# A nanobody against a gammaproteobacterial restriction endonuclease

Target, a restriction endonuclease from Gammaproteobacteria (possibly a single domain of it): MDVNDIVAVVNNQKAAALSLSKGGWEGWLQCELWYYLNVTKQPAESTEREVKYPNNPQYCDLVSGNQWIELKAFGEFREGDEQRFMDSVAQDVHKLGNIPHGANGFAAVVVSKSIGDAVRQAFINRGWHGFTRTDAEYVSIFSLTTQA

Starting nanobody, numbered sequentially along the chain: QVQLQESGGGTVQPGGSLKLSCSAAPELYSRLQTVGWFRQAPGQEREFVAGIFLIVGITYYADSVKGRFTISRDNAMNAVYLQMNSVKAEDTAVYYCAAVLSFGNLEREENVDYWGQGTQVTVSS

Backbone model:
């Protein structure tokens, strides 16, 4: 899968509304992306949810063929939420360091378009590079690909 | 031939600070995906200390050093640093730079492609 699959899932009023609410909404995104990849796209390979990392007690959000996918989707920030959110993004990238050799990693961070510039600046302030920004109709998507 | 060069080791008092560095030739550094440190105290197994995913800049730490040590990079200098603050006697060890060509966590030693020769850090009152 790629970022365009996420765009297909989030270009609607449900995602727009969720992106403006408080808290995370990656649970909704994970379920909808799973449905899209398995049902809408006519799967060549199944996509599984909540797959355990090798030799590790943690779980990956989605695995599609040889691709391991970690998702974050966040609504509006309250004061102090930015640090917690950035720590959770860093944790997702750290988890992708545990995928099997030869596998591909994909991390995606989905936020309201209204805070897209602020999230990009927060990445810059932390010295984080390599995330690609894709703007959909209602959300901004920051994606990172890795290869183990 | 040594492909990673550590420097900055030495003796430091408890509660003090020390900065280690690890550098590589530009051709090697540009291919590295993860760099960090392990350490080995006398009579102990080598243990992970800190790592940084070079391309993205995201860092991670062993629980024993979290909040006291900071890993950073300077891609213009082809170098990675370990700032050691609030050091304790148990931080006494040989510190090894470690590097990985593929995206992978340093916590798993089998992922490491290159090792430095080590630099001694001694915390002594």
């Amino acid at each position: 899968m790629d970022v365009n699959d996420i765009v297909a899932v989030v270009n609607n009023q449900k995602a727009a509304a969720l992106s403006l609410s408080k808290g995370g909404w990656e649970g909704w995104l994970q379920c909808e992306l799973w449905y899209y990849l398995n049902v809408t796209k006519q799967p060549a390979e199944s996509t599984e949810r909540e797959v355990k990392y090798p030799n590790n007690p943690q779980y990956c959000d989605l695995v599609s063929g040889n691709q391991w996918i970690e998702l974050k989707a966040f609504g509006e920030f309250r004061e102090g939420d930015e640090q917690r959110f950035m720590d959770s993004v860093a944790q997702d990238v750290h988890k992708l360091g545990n995928i099997p050799h030869g596998a591909n990693g994909f991390a995606a961070v989905v936020v309201s378009k209204s805070i897209g510039d602020a999230v990009r600046q927060a990445f810059i302030n932390r010295g984080w590079h390599g995330f690609t920004r894709t703007d959909a109709e209602y959300v901004s998507i920051f994606s990172l690909t890795t290869q183990a | 031939q040594v492909q990673l060069q550590e420097s900055g080791g030495g003796t430091v008092q408890p509660g003090g600070s020390l900065k280690l560095s690890c550098s590589a030739a530009p051709e090697l550094y540009s291919r590295l995906q993860t760099v960090g440190w392990f350490r080995q105290a006398p009579g102990q197994e080598r243990e992970f200390v800190a790592g940084i995913f070079l391309i993205v800049g995201i860092t991670y730490y062993a629980d024993s050093v979290k909040g006291r040590f900071t890993i950073s990079r300077d891609n213009a200098m082809n170098a990675v640093y370990l700032q050691m603050n609030s050091v304790k006697a148990e931080d006494t060890a040989v510190y090894y730079c470690a590097a990985v060509l593929s995206f992978g966590n340093l916590e798993r030693e089998e992922n490491v492609d290159y090792w430095g020769q080590g630099t001694q850090v001694t915390v002594s009152s």

All structures and outcomes here are model predictions, and none has been checked by experiment.

## Candidate 1: G104N and E107H

The predicted affinity conferred by G104N and E107H falls far below that of the baseline, our starting nanobody. In the binder's CDR3, Gly104 grazes target Gly97, and Glu107 hydrogen-bonds to target His94. The variant cannot be placed reliably on the target, so we cannot tell which mutation does the damage.

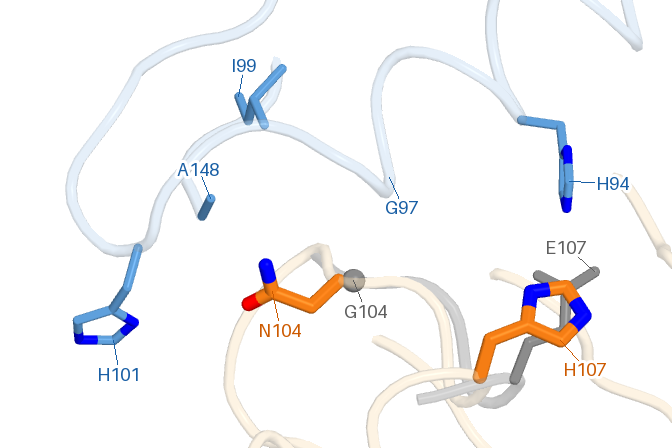
G104N and E107H near target His94, Gly97 and His101, with old side chains gray, new ones orange and target residues blue. In every panel, a dashed line is a polar contact in that particular model; some don't hold up in repeat predictions, and the text doesn't count them.

## Candidate 2: G57N

Judged against the baseline, the G57N variant's modelled hold is neither firmer nor looser. Gly57, in CDR2, only brushes target Gly127 and Trp128. Asparagine hydrogen-bonds to the Gly127 backbone and rests against Gly127 and His129. New contacts need not bring a net gain, and the baseline keeps its glycine.

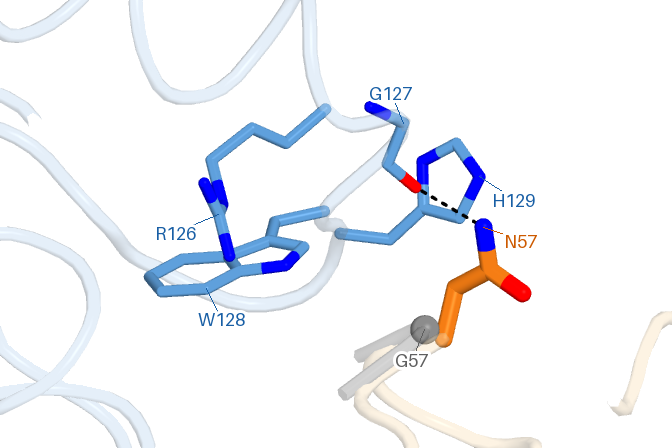
G57N beside target Gly127, Trp128 and His129.

## Candidate 3: F53L and F103Y

As a result of F53L and F103Y, predicted affinity drops sharply. Binder Phe53, in CDR2, lies against Val93 and His94 of a target helix. Binder Phe103 touches target Val93, Leu96, Gly97 and Thr146, and pairs backbone to backbone with Gln147. No dependable complex emerges, so even these conservative swaps seem poorly tolerated together.

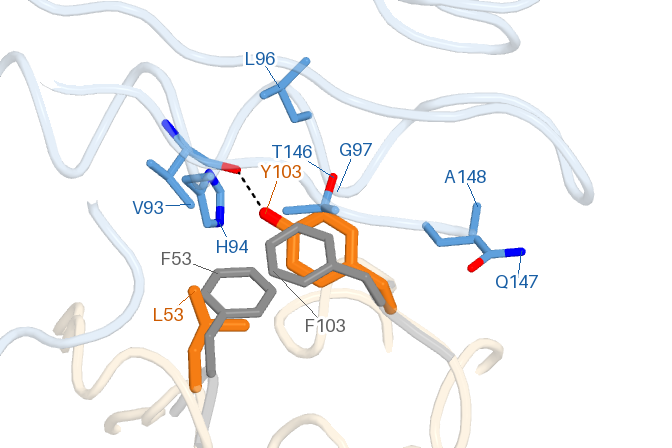
F53L and F103Y with target Val93, His94, Thr146 and Gln147.

## Candidate 4: G104L

The computed affinity conferred by G104L exceeds the baseline's. Where glycine hardly reached target Gly97, leucine settles against target His101 and Ala148. The newly covered surface probably outweighs a cost next door, where binder Phe103 loses touch with target Leu96 and Gly97. This candidate becomes the baseline.

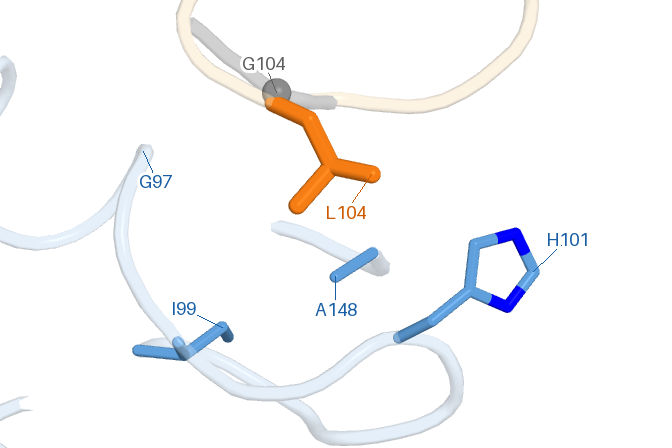
G104L among target Gly97, His101 and Ala148.

## Candidate 5: L104M

Compared with the baseline, the L104M variant's predicted hold is looser. Methionine keeps the contact with target Ala148 but gives up His101. It is hydrophobic too, but its flexible, unbranched chain may fit this spot less snugly. Leu104 stays.

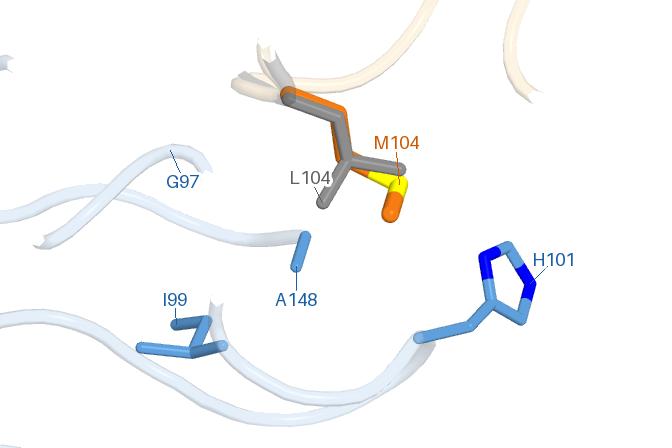
L104M near target His101 and Ala148.

## Candidate 6: Y60D

With Y60D, expected affinity decreases. Both tyrosine and aspartate at this CDR2 position touch target His94, but the neighbors rearrange. Binder Ile58 gains contact with His94, and the backbone of binder Thr59 hydrogen-bonds to it. Meanwhile, binder Glu107 loses its hydrogen bond to His94, binder Asn105 stops leaning on that residue, and framework Arg73 releases the target Gly127 backbone. The losses apparently dominate, and Tyr60 remains.

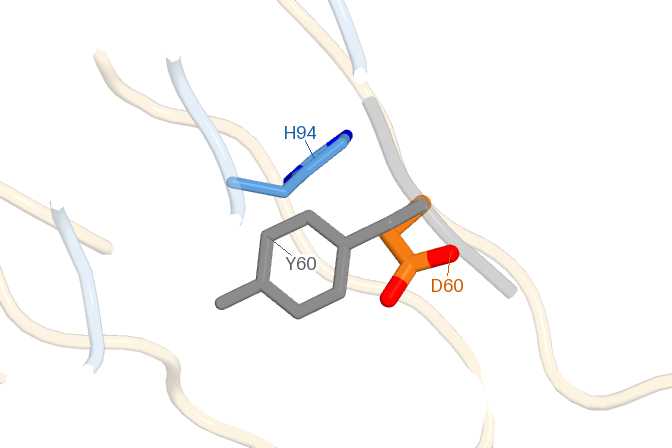
Y60D next to target His94.

## Candidate 7: F53L and L104F

The predicted affinity conferred by F53L and L104F trails the baseline's by a wide margin. The pair shrinks the side chain facing target Val93 and His94 and enlarges the one facing His101 and Ala148. The variant's position is too uncertain for us to read new contacts or assign blame.

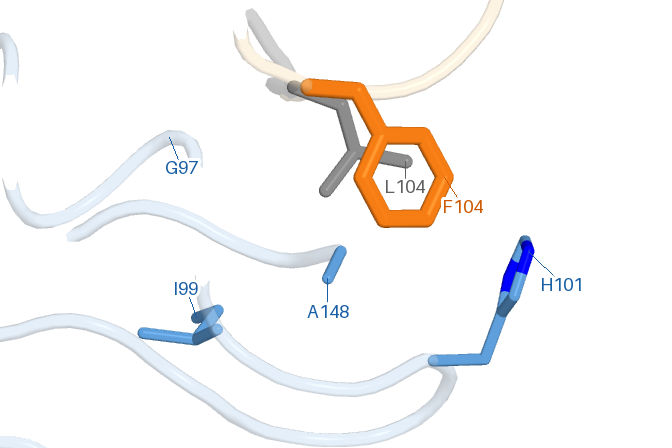
L104F with target Gly97, His101 and Ala148.

## Candidate 8: I55N and G57N

Against the baseline, the I55N and G57N variant's modelled hold is firmer. Binder residue 55 only skims target His129, before and after. Asn57 again bonds to the target Gly127 backbone, while binder Arg73 loses its own bond there and is found hydrogen-bonding to His129.

G57N alone made no difference on the starting design, so the gain could come from I55N, from the pairing or from the presence of Leu104. Trading a scarcely buried isoleucine for a polar residue is reasonable chemistry, but the contacts do not settle the question. Both mutations enter the baseline.

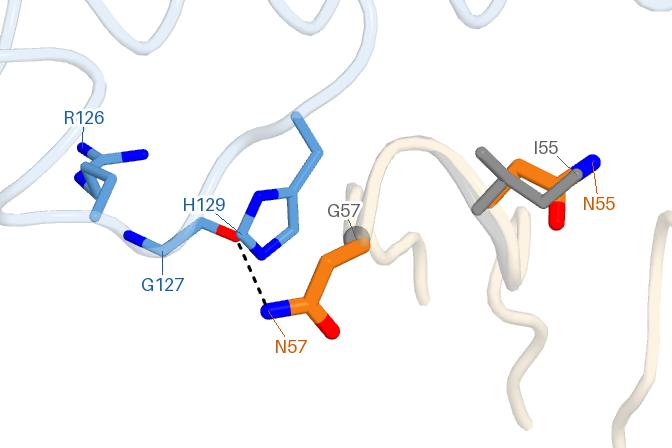
I55N and G57N beside target Arg126, Gly127 and His129.

## Candidate 9: Y60Q and S102I

Following Y60Q and S102I, computed affinity decreases steeply. The binder loses the ring lying against target His94, and its small serine beside target Ala148 becomes a β-branched isoleucine. Either might disturb the fit, but there is no trustworthy structure to consult. The baseline stands.

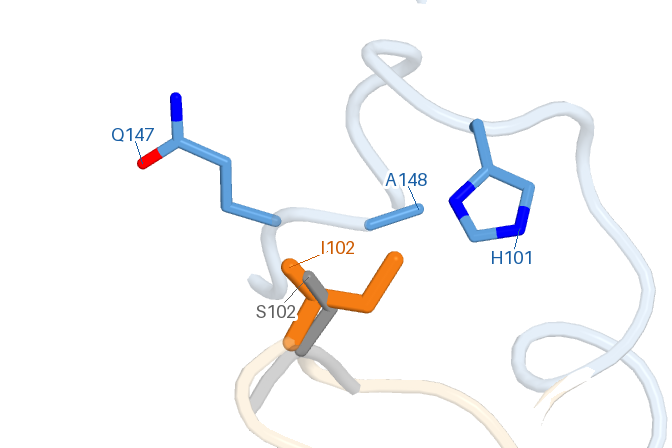
S102I near target Gln147 and Ala148, with the variant laid onto the earlier design's pose.

## Candidate 10: F53Q and N105Y

The expected affinity conferred by F53Q and N105Y is far below the baseline's, and the binding mode is unresolved. Binder Asn105 normally hydrogen-bonds to the backbones of target His94 and Gly97, and to Asn98. A bulky tyrosine is unlikely to reproduce that arrangement, while glutamine at 53 removes the aromatic cover over target Val93. Both are plausible causes.

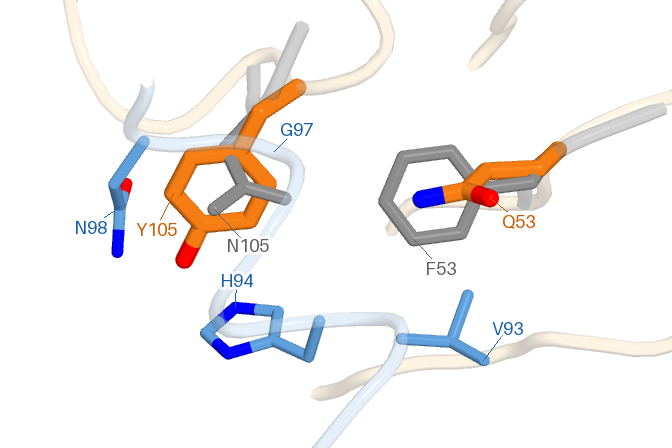
F53Q and N105Y near target Val93, His94, Gly97 and Asn98, with the variant laid onto the earlier design's pose.

## Candidate 11: N57T and F103S

Relative to the baseline, the N57T and F103S variant's predicted hold is much looser. Thr57 lacks asparagine's bond to target Gly127, and binder Arg73 lets go of target His129. Ser103 keeps the contact with target Thr146 and the backbone pairing with Gln147, even adding a hydrogen bond to that backbone, but it cannot reach Val93. The extra polar contact does not appear to repay the losses in both loops.

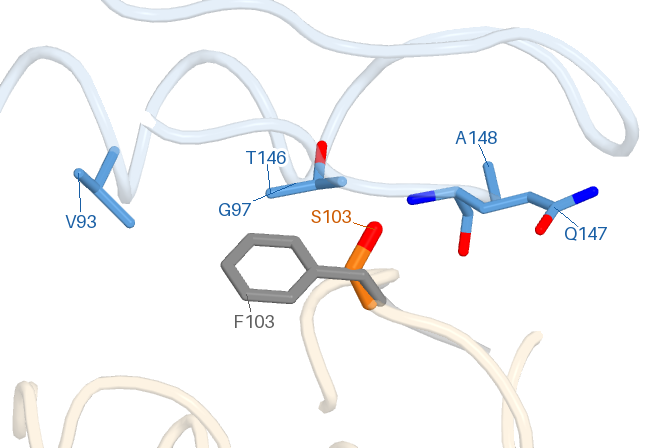
F103S with target Val93, Thr146 and Gln147.

## Candidate 12: F53Y and S102I

As a result of F53Y and S102I, modelled affinity falls heavily. Tyrosine adds just a hydroxyl to the ring facing target Val93 and His94, yet no convincing complex forms. Isoleucine beside target Ala148 also featured in candidate 9, so we cannot pin this on the hydroxyl.

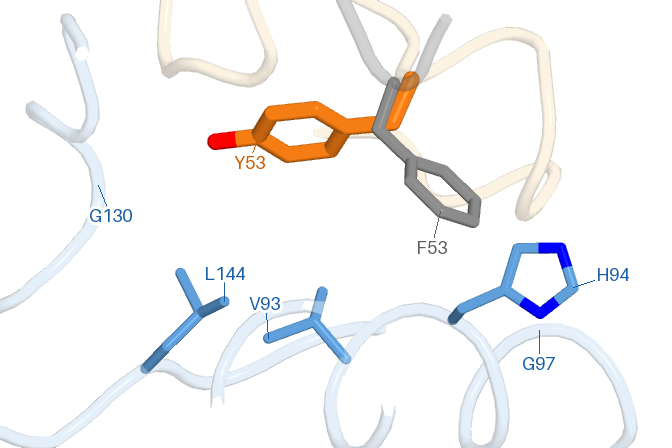
F53Y among target Val93, His94, Gly130 and Leu144.

## Candidate 13: F53R and L104R

The predicted affinity conferred by F53R and L104R lags far behind the baseline's. Arg53 makes only glancing contact with target Val93, His94 and Gly97. Arg104 hydrogen-bonds to the target Ile99 backbone in place of leucine's contacts with His101 and Ala148, and binder Phe103 loses its pairing with target Gln147. Long, charged side chains seem poor substitutes for close nonpolar packing here, though their separate effects are unknown.

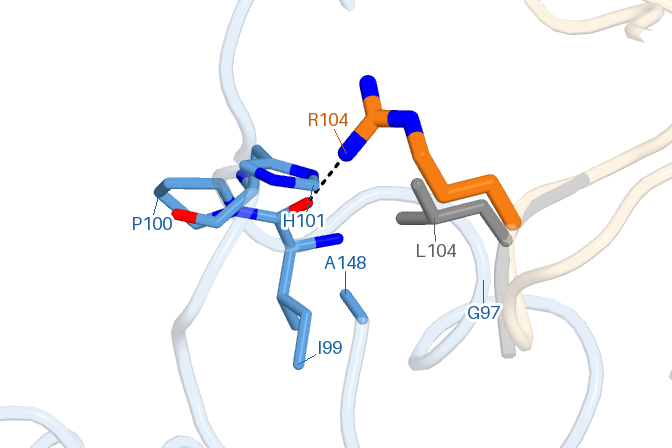
L104R near target Ile99, His101 and Ala148.

## Candidate 14: S102K and L106P

Judged against the baseline, the S102K and L106P variant's computed hold is firmer. Lys102 touches target Ala148 as serine did, binder residue 106 has no lasting target contact in either form, and binder Asn105 no longer leans on target His94. These contacts do not explain the gain. Proline may stiffen CDR3, or lysine may supply a useful charge, but neither mutation is tested alone. Both are carried forward.

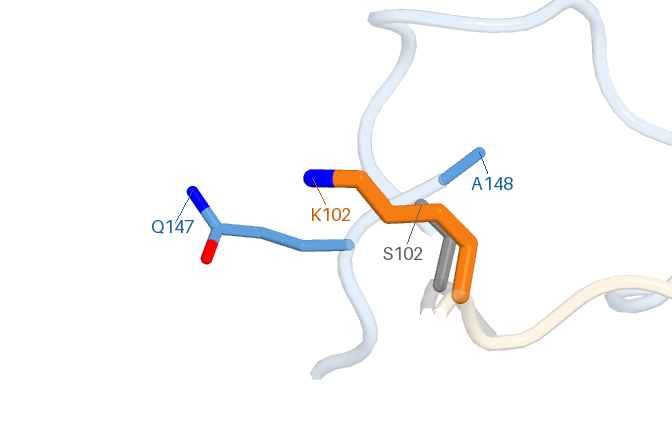
S102K beside target Gln147 and Ala148.

## Candidate 15: Y60S and F103T

With Y60S and F103T, predicted affinity decreases greatly. Ser60 scarcely reaches target His94. Thr103 preserves the contact with target Thr146 and the pairing with Gln147, but loses Val93. Removing both rings probably leaves too much of the target helix uncovered.

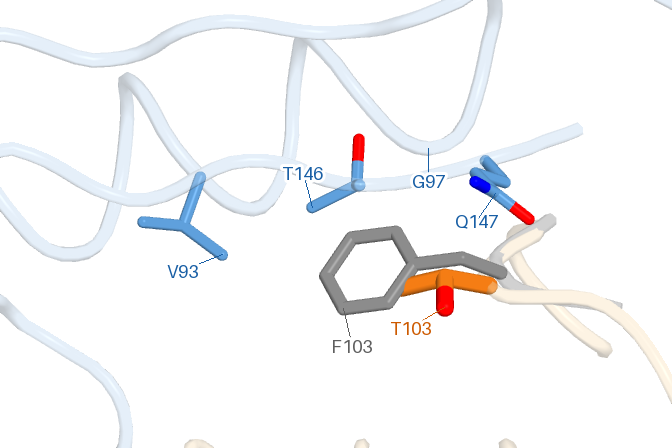
F103T with target Val93, Thr146 and Gln147.

## Candidate 16: L104F

The modelled affinity conferred by L104F, now on its own, falls far short of the baseline's. Phenylalanine still touches target His101 and Ala148, but binder Phe103 gains contact with target Gly97 and loses its backbone bond to Gln147. The larger ring may push the loop away from the target strand. When you enlarge a side chain, check its neighbors too.

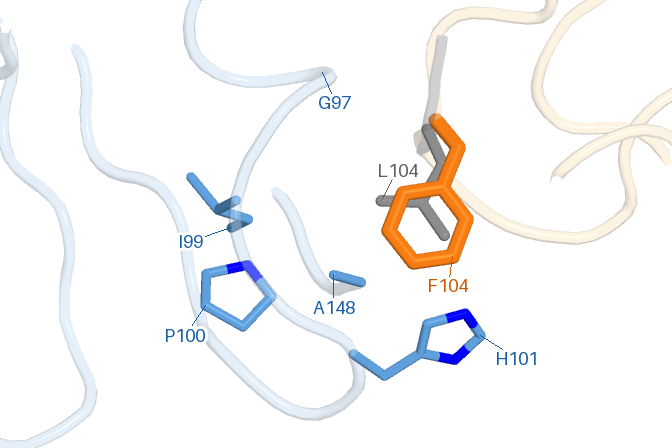
L104F among target Gly97, His101 and Ala148.

## Candidate 17: L104I

Compared with the baseline, the L104I variant's predicted hold is much looser. Isoleucine retains target Ala148 but misses His101. Methionine showed the same change at a plainer cost, so that contact alone does not explain the size of the drop. Isoleucine matches leucine in volume but branches closer to the backbone, which suggests that shape matters.

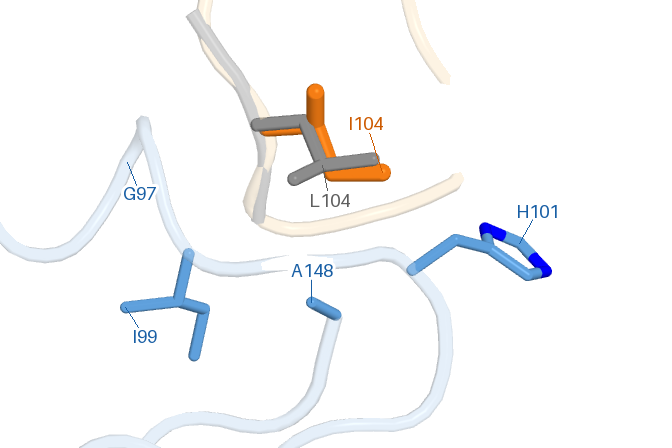
L104I near target His101 and Ala148.

## Candidate 18: N57G and F103W

As a result of N57G and F103W, expected affinity decreases. Gly57 forfeits the bond to the target Gly127 backbone, and binder Arg73 loses its bond to target His129. Trp103 keeps target Thr146 and Gln147 but, despite its size, misses Val93. Either mutation could contribute, and neither is kept.

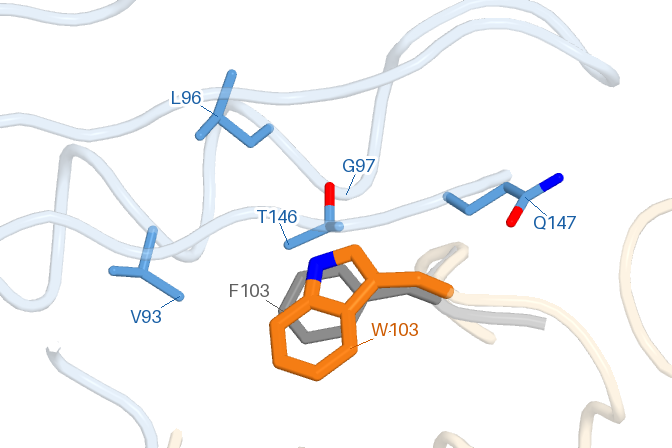
F103W with target Val93, Thr146 and Gln147.

## The final design

The best design overall is candidate 14, which carries I55N, G57N, S102K, G104L and L106P. Its complex is confidently modelled, and its predicted affinity is far above that of the starting nanobody.

Final sequence: QVQLQESGGGTVQPGGSLKLSCSAAPELYSRLQTVGWFRQAPGQEREFVAGIFLNVNITYYADSVKGRFTISRDNAMNAVYLQMNSVKAEDTAVYYCAAVLKFLNPEREENVDYWGQGTQVTVSS

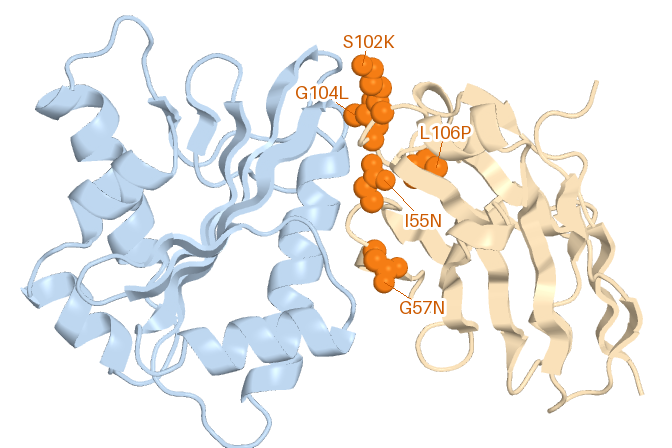
The whole final complex, with the target pale blue, the binder pale orange and side chains that differ from the start as orange spheres.

## What this target wants from a binder

Along the target helix, the predictions favor aromatic and hydrophobic cover with well-placed polar groups. Binder Phe53 lies over Val93 and His94, Tyr60 meets His94, and Ile58 spans Ala90, Val93 and nearby Trp128. Binder Asn105 hydrogen-bonds to target His94, Gly97 and Asn98, and Glu107 to His94. Of these binder positions, only 60 is mutated alone, so the other preferences are less certain.

At the target's terminal strand, the predictions favor binder Phe103, which pairs with the Gln147 backbone while bridging Thr146 and Val93. Serine, threonine and tryptophan all lose Val93, each alongside another mutation. The clearest preference is for leucine at binder position 104, which reaches target His101 and Ala148 while preserving the Gln147 pairing. Glycine, methionine, isoleucine and phenylalanine all fare worse.

At the target loop around His129, the favored design pairs binder Val56 with the His129 backbone and adds hydrogen bonds from Asn57 to Gly127 and from Arg73 to His129. Binder Asn55 with Asn57, and Lys102 with Pro106, are supported only as pairs.

The predictions argue against giving up the binder's rings at 53, 60 and 103, treating hydrophobic residues at 104 as interchangeable, or trading close packing for an extra hydrogen bond.